# Reading binder edits against a hemerythrin-like protein

The target is a hemerythrin-like domain-containing protein from Actinomycetes.

Target sequence: MHPSHPPSGRLAALGTQLIEIHHWLREELTRLRASLDSPDVGGAALSRELRAHCVGFCAALDRHHTGEDGGAFHVLAERVPELRPVLAELSADHRIVADLLRRVDALLAEAADGRSVRAELDGLAALLESHFTYEERKLVAALNRLAGDPVELLGVTPPGNGDILERTETA

Starting minibinder: QKRSRVSEIFDDKISLISPDMSDEEIIEIFEELLLELLELIFELFEEIKSGGGSEETKIELNSAINAFKYFEYFYRRFVKDAEQ

Computed backbone of the complex, before any changes:
């Protein structure tokens, strides 16, 4: 007996996976903004740990949008041509996000104080909430009709809970 | 623990949104959020004009303007989509 992957149940959840990655990104951004408001940040240069967290968040967000542009949006444009105008708008939003992320990267590289980084992240939070809300309402149903790997199509990082098939060795 | 004023306004309003809300209910929350951000912008601008603003005041004003600008753009798109 060897483990096998269930083929279809996970694939029916691509729209749910979009909502899950967006929820994770919202929560991480909220945590970062709160940490940058901490008295421990105090106007001094950011700690190495907090800078690494900011860099990691920006990379995860960029990976998600890049994965969408080259994955799910491409597939949706072929399968549901009526969505092409919406997909074009969402990709244009991604370019605005990318520009904002470049500004955050520049602030982190110059060892700017946490207040300036937090101010940029406040703007990012507003942009993302509006973008995620629109995307979810326009795409979730269509995504749920697709098959595919959410890592490949949505640029998500697999959940860190080790959700692999477990083999039952005992009763 | 202490959040910026932009964070307070934004996070409090967004927490009211749920998946089962109608478009009209969501639009009302977005409009209230935009009004609160606009009120904050005017308050911070008046502090700076009166000579009472600090560097933190100026940073917060820039944050509020950016949040308002980005959210207002996408809000208009949401409203137009809901009106179809």
């Amino acid at each position: 007996m060897h483990p096998s992957h269930p083929p279809s149940g996970r694939l029916a959840a691509l729209g749910t996976q979009l909502i899950e990655i967006h929820h994770w990104l919202r929560e991480e951004l909220t945590r970062l903004r709160a940490s940058l408001d901490s008295p421990d940040v105090g106007g001094a240069a950011l700690s190495r740990e907090l800078r690494a967290h900011c860099v990691g968040f920006c990379a995860a967000l960029d990976r998600h949008h890049t994965g969408e542009d080259g994955g799910a949006f491409h597939v949706l444009a072929e399968r549901v041509p009526e969505l092409r105008p919406v997909l074009a708008e969402l990709s244009a939003d991604h370019r605005i996000v990318a520009d904002l992320l470049r500004r955050v990267d520049a602030l982190l590289a110059e060892a700017a104080d946490g207040r300036s980084v937090r101010a940029e992240l406040d703007g990012l939070a507003a942009l993302l909430e509006s973008h995620f809300t629109y995307e979810e309402r326009k795409l979730v149903a269509a995504l749920n009709r697709l098959a595919g790997d959410p890592v490949e199509l949505l640029g998500v990082t697999p959940p860190g809970n080790g959700d692999i098939l477990e083999r039952t060795e005992t009763a | 623990q202490k959040r910026s004023r932009v964070s307070e306004i934004f996070d409090d309003k967004i927490s009211l949104i749920s998946p089962d809300m109608s478009d009209e209910e969501i639009i009302e929350i977005f409009e209230e959020l935009l009004l609160e951000l606009l009120e904050l912008i005017f308050e911070l601008f008046e502090e700076i004009k009166s000579g009472g603003g600090s560097e933190e005041t100026k940073i917060e004003l820039n944050s509020a303007i950016n949040a308002f600008k980005y959210f207002e753009y996408f809000y208009r798109r949401f409203v137009k989509d809901a009106e179809q």

All structures and outcomes here are computed rather than measured, and real binding may differ.

## Step 1: S7Q and M21E

I'd call S7Q with M21E a heavy loser for predicted binding, so the starting design remains the parent, our best so far. In binder helix 1, S7 hydrogen-bonds to target R33 and D122, whereas the longer glutamine only rests against R33. Loop position 21 has no steady contact before or after. The lost hydrogen bonds are the likelier cause, though the edits cannot be separated.

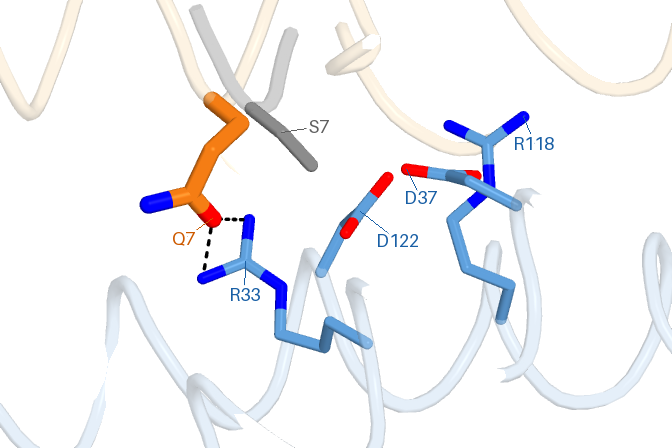
S7Q near target R33, D37, R118 and D122, with the old side chain gray, the new one orange and target residues blue. Only one of the repeated predictions is pictured each time, with dashes for its possible hydrogen bonds; only those that persist from model to model count as bonds in the text.

## Step 2: D20M and N62F

The verdict on D20M with N62F: the pair seems to help predicted binding, and it becomes the parent. Both edits make the binder more hydrophobic, in a loop and in helix 3 respectively. Neither position holds a steady target contact before or after, and binder E56 loses its salt bridge to target R118. The contacts do not explain this gain.

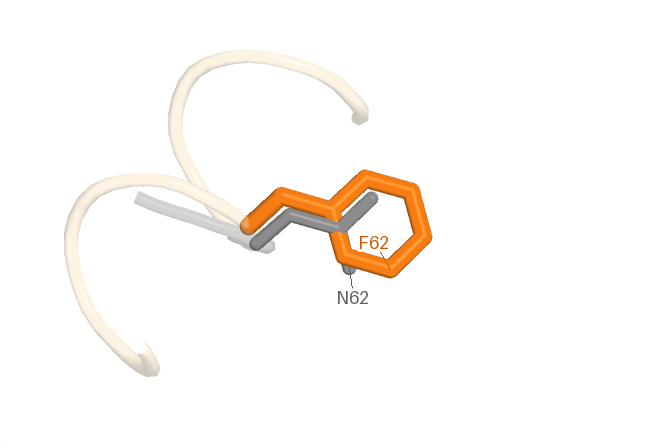
N62F, with no target residue close enough to be drawn.

## Step 3: S7E and D11E

Next to the parent, the S7E and D11E variant is predicted to bind far worse. Binder S7 hydrogen-bonds to target R33, and D11, a turn along helix 1, forms a salt bridge with it. Both interactions disappear, leaving E7 merely touching R33. Glutamates ought to suit an arginine, so geometry probably matters here as well as charge.

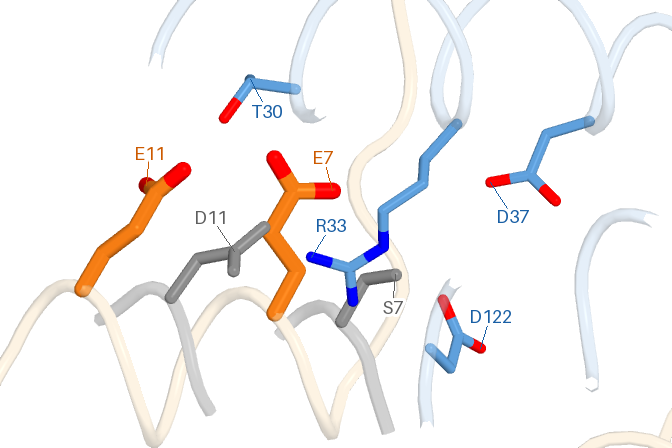
S7E and D11E near target T30, R33, D37 and D122.

## Step 4: K2E and F78L

I'd expect K2E with F78L to be a big loser for binding. In helix 3, binder F78 lies against target T133 and R137, and the smaller leucine keeps neither contact. Binder K2, in the N-terminal loop, only grazes target D37, an acid that could repel the new glutamate. Either edit may contribute.

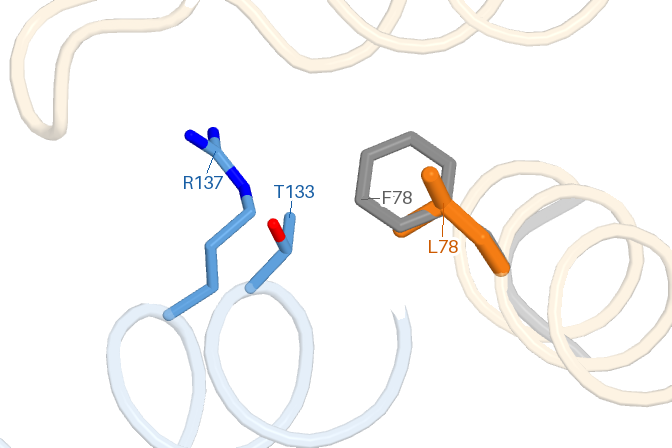
F78L near target T133 and R137.

## Step 5: I14R and Y70F

The note on I14R with Y70F: this seems to hurt predicted binding. In helix 3, binder Y70 nestles among target I96, L100, G123, A126 and L127 and hydrogen-bonds to R103. Phenylalanine lacks the hydroxyl for that bond and also loses I96 and A126.

In helix 1, binder R14 keeps isoleucine's contact with target E129, adding a salt bridge to E27 and a hydrogen bond to T30, but it approaches the like-charged R26. New contacts do not guarantee a better design.

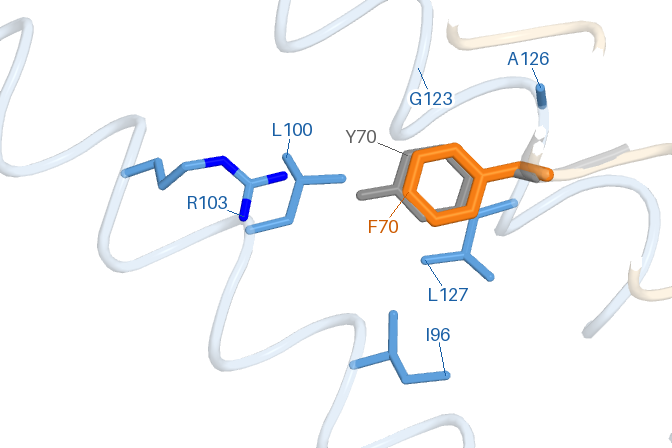
Y70F among target I96, L100, R103, G123, A126 and L127.

## Step 6: S7P and R77A

Compared with the parent, the S7P and R77A variant binds far worse in the prediction, and its placement is too uncertain to read contacts from. In the parent, R77 of helix 3 forms salt bridges with target E89 and D93 and leans on Y134. Alanine has neither the charge nor the reach for that role. Proline cannot supply S7's hydrogen bond to target R33 and may distort helix 1.

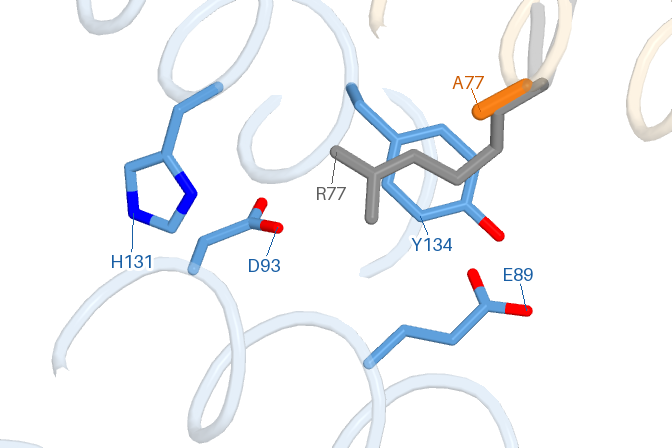
R77A laid onto the parent's pose, near target E89, D93, H131 and Y134.

## Step 7: R77Q

I'd call R77Q a major loser for modelled binding, again without a reliable pose. This time the edit stands alone. Glutamine is polar and fairly long but neutral, which suggests that target E89 and D93 need arginine's positive charge, its reach, or both.

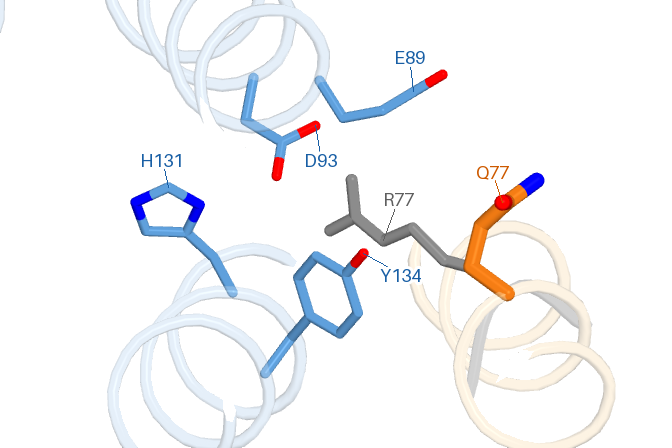
R77Q near target E89, D93, H131 and Y134.

## Step 8: S7Q and R77I

The verdict on S7Q with R77I: the pair seems to hurt predicted binding badly. Binder I77 touches target E89 but cannot form salt bridges, and Q7 again meets target R33 without hydrogen-bonding. Binder M21 and I26 pick up contacts with target R137, apparently too little to compensate.

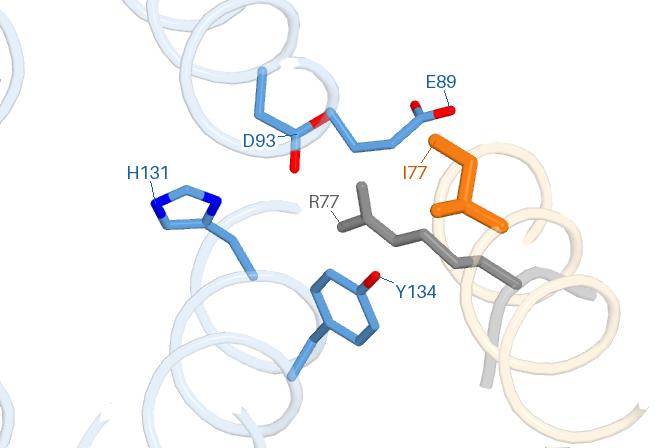
R77I near target E89, D93, H131 and Y134.

## Step 9: R3M and F78N

Beside the parent, the R3M and F78N variant is expected to bind much more weakly. Binder loop position 3 only brushes target D37 with either side chain. N78 hydrogen-bonds to target R137 but gives up the ring's packing against it and T133. Together with step 4, this hints that position 78 needs a broad aromatic surface, though neither step isolates it.

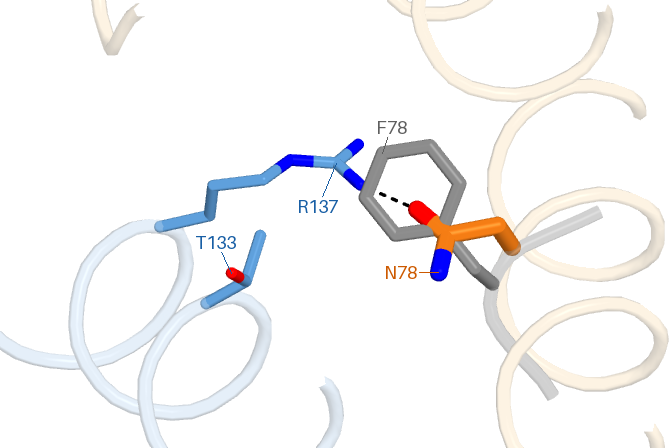
F78N near target T133 and R137.

## Step 10: S63D and Y70L

I'd rate S63D with Y70L a severe loser for predicted binding, and the binder shifts on the target. In helix 3, S63 touches target A119 and hydrogen-bonds to D122. Aspartate keeps neither contact, plausibly because the acids repel. Binder L70 retains only target I96 and L127 from tyrosine's broad patch. Either loss could drive the shift.

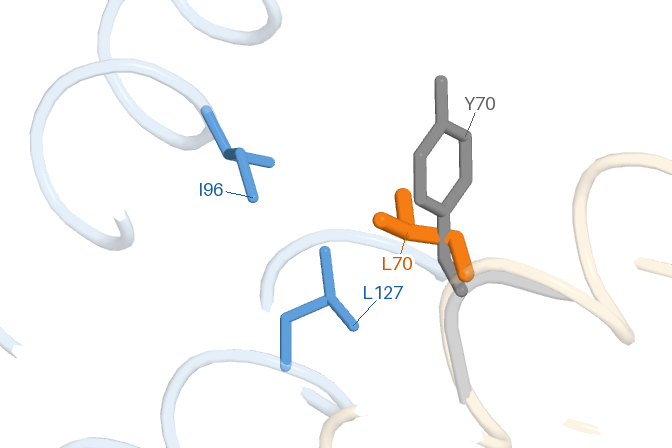
Y70L near target I96 and L127, with the old binder laid onto the new pose.

## Step 11: V6E and F71Y

The note on V6E with F71Y: this seems very harmful to predicted binding, and no dependable pose emerges. In the parent, V6 of helix 1 sits against target D122, so glutamate could bring like charges together. Binder F71, in helix 3, only skims target A126 and S130, and an added hydroxyl might fit poorly. Both explanations are guesses.

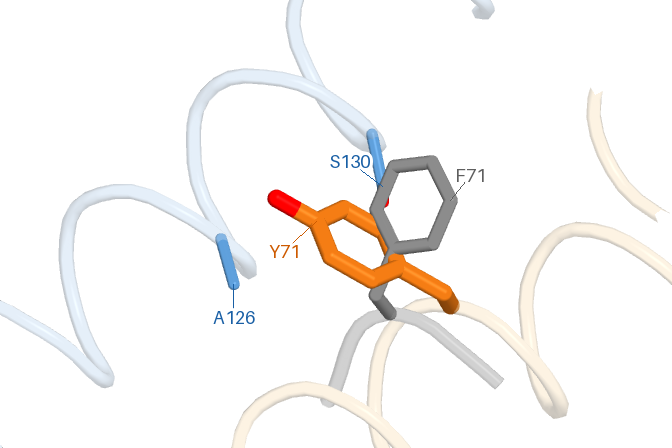
F71Y near target A126 and S130.

## Step 12: R77W

Next to the parent, the R77W variant is modelled to bind far worse. Tryptophan lies against target E89 and hydrogen-bonds to it, but arginine's salt bridges and its contact with target Y134 are gone. Bulk and a hydrogen-bond donor appear insufficient. The missing positive charge is common to every replacement tried here.

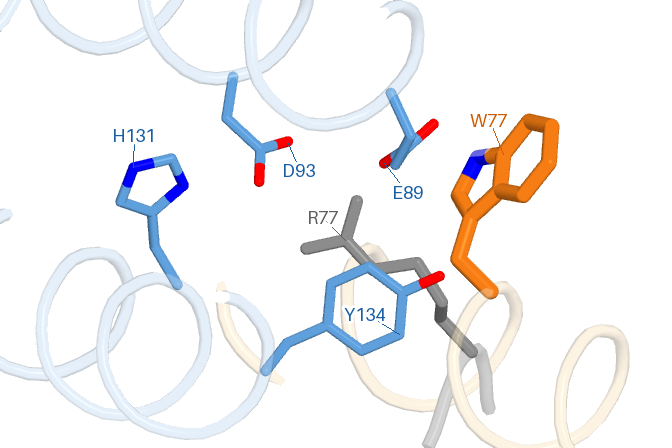
R77W near target E89, D93, H131 and Y134.

## Step 13: S7Y

I'd call S7Y a loser for predicted binding, though by less than the paired edits at this position. Tyrosine spreads over target T30, R33 and A34 but loses serine's hydrogen bond to R33. Farther away, binder R77 loses its salt bridge to target E89. A small hydrogen-bonding residue seems to suit this site better than extra surface does.

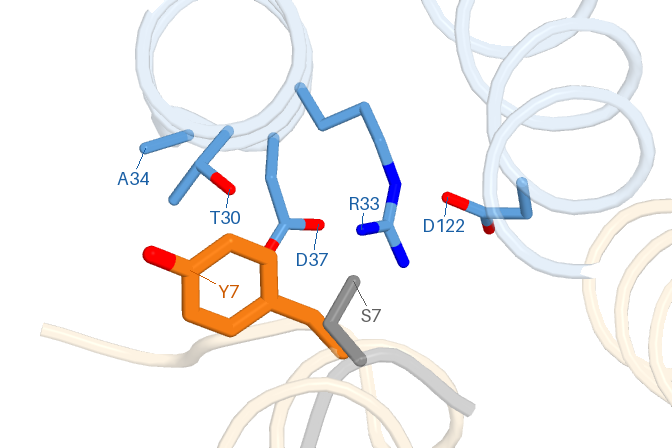
S7Y near target T30, R33, A34, D37 and D122.

## Step 14: D11Y and D81W

The verdict on D11Y with D81W: the pair seems to hurt predicted binding greatly. Each edit removes a salt bridge, from binder D11 to target R33 and from binder D81, in helix 3, to target K138. Y11 finds no steady partner. W81 contacts target P85, V86 and E89 and hydrogen-bonds to Y134, but this apparently cannot offset the combined losses.

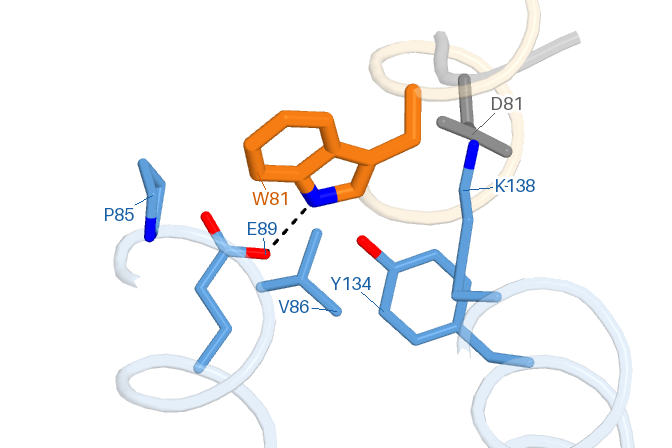
D81W near target P85, V86, E89, Y134 and K138.

## Step 15: A67V

Compared with the parent, the A67V variant is predicted to bind better, and the edit is kept. In helix 3, binder A67 hardly reaches target D122, G123 and A126. Valine settles against D122, probably filling a small gap without adding charge beside that acid.

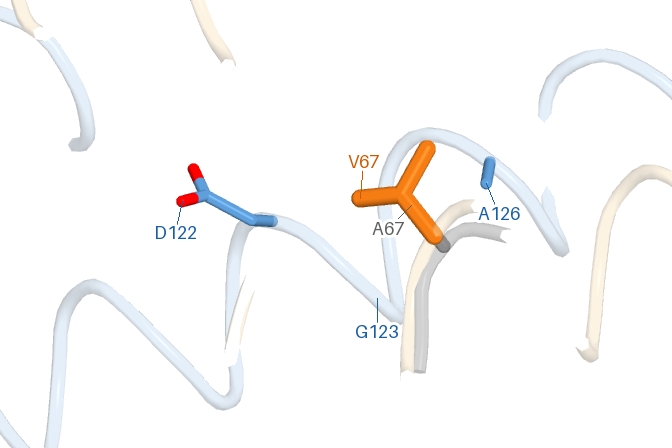
A67V near target D122, G123 and A126.

## The resulting design

The best design carries D20M, N62F and A67V: QKRSRVSEIFDDKISLISPMMSDEEIIEIFEELLLELLELIFELFEEIKSGGGSEETKIELFSAINVFKYFEYFYRRFVKDAEQ

It is predicted to bind far better than the start, with a confidently modelled interface. Binder F62 now touches target A119. Binder S7 hydrogen-bonds to target R118 instead of R33, and Y70 keeps its packing without the bond to target R103.

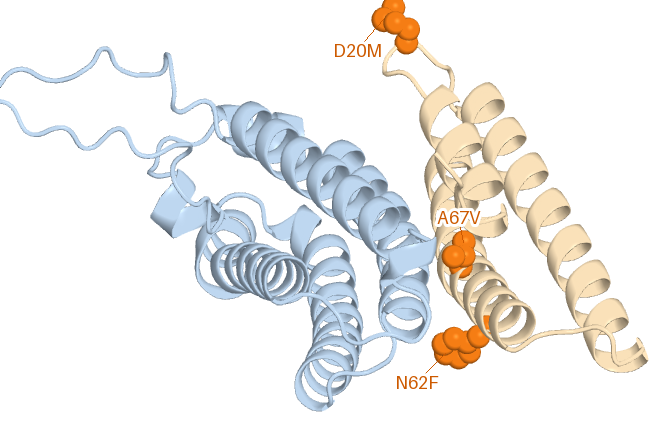
The final complex, target pale blue and binder pale orange, with side chains that differ from the start as orange spheres.

## What this target wants

The predictions favor a binder whose helix 3 carries most of the interface, supported by helix 1. Single edits give the firmest evidence: arginine at binder position 77 for target E89 and D93, a small serine at 7, and valine at 67 against target D122.

Paired edits suggest keeping tyrosine at binder position 70 over the target's I96, L100 and L127 patch, phenylalanine at 78 against target T133 and R137, and serine at 63 beside target D122. They also support aspartates at binder positions 11 and 81, facing target R33 and K138. Binder M20 and F62 are favored together, with their separate contributions unknown.

The predictions argue against neutralizing binder position 77, enlarging position 7, shrinking the aromatic residues at 70 and 78, placing acids beside target D122, or trading salt bridges for bulk.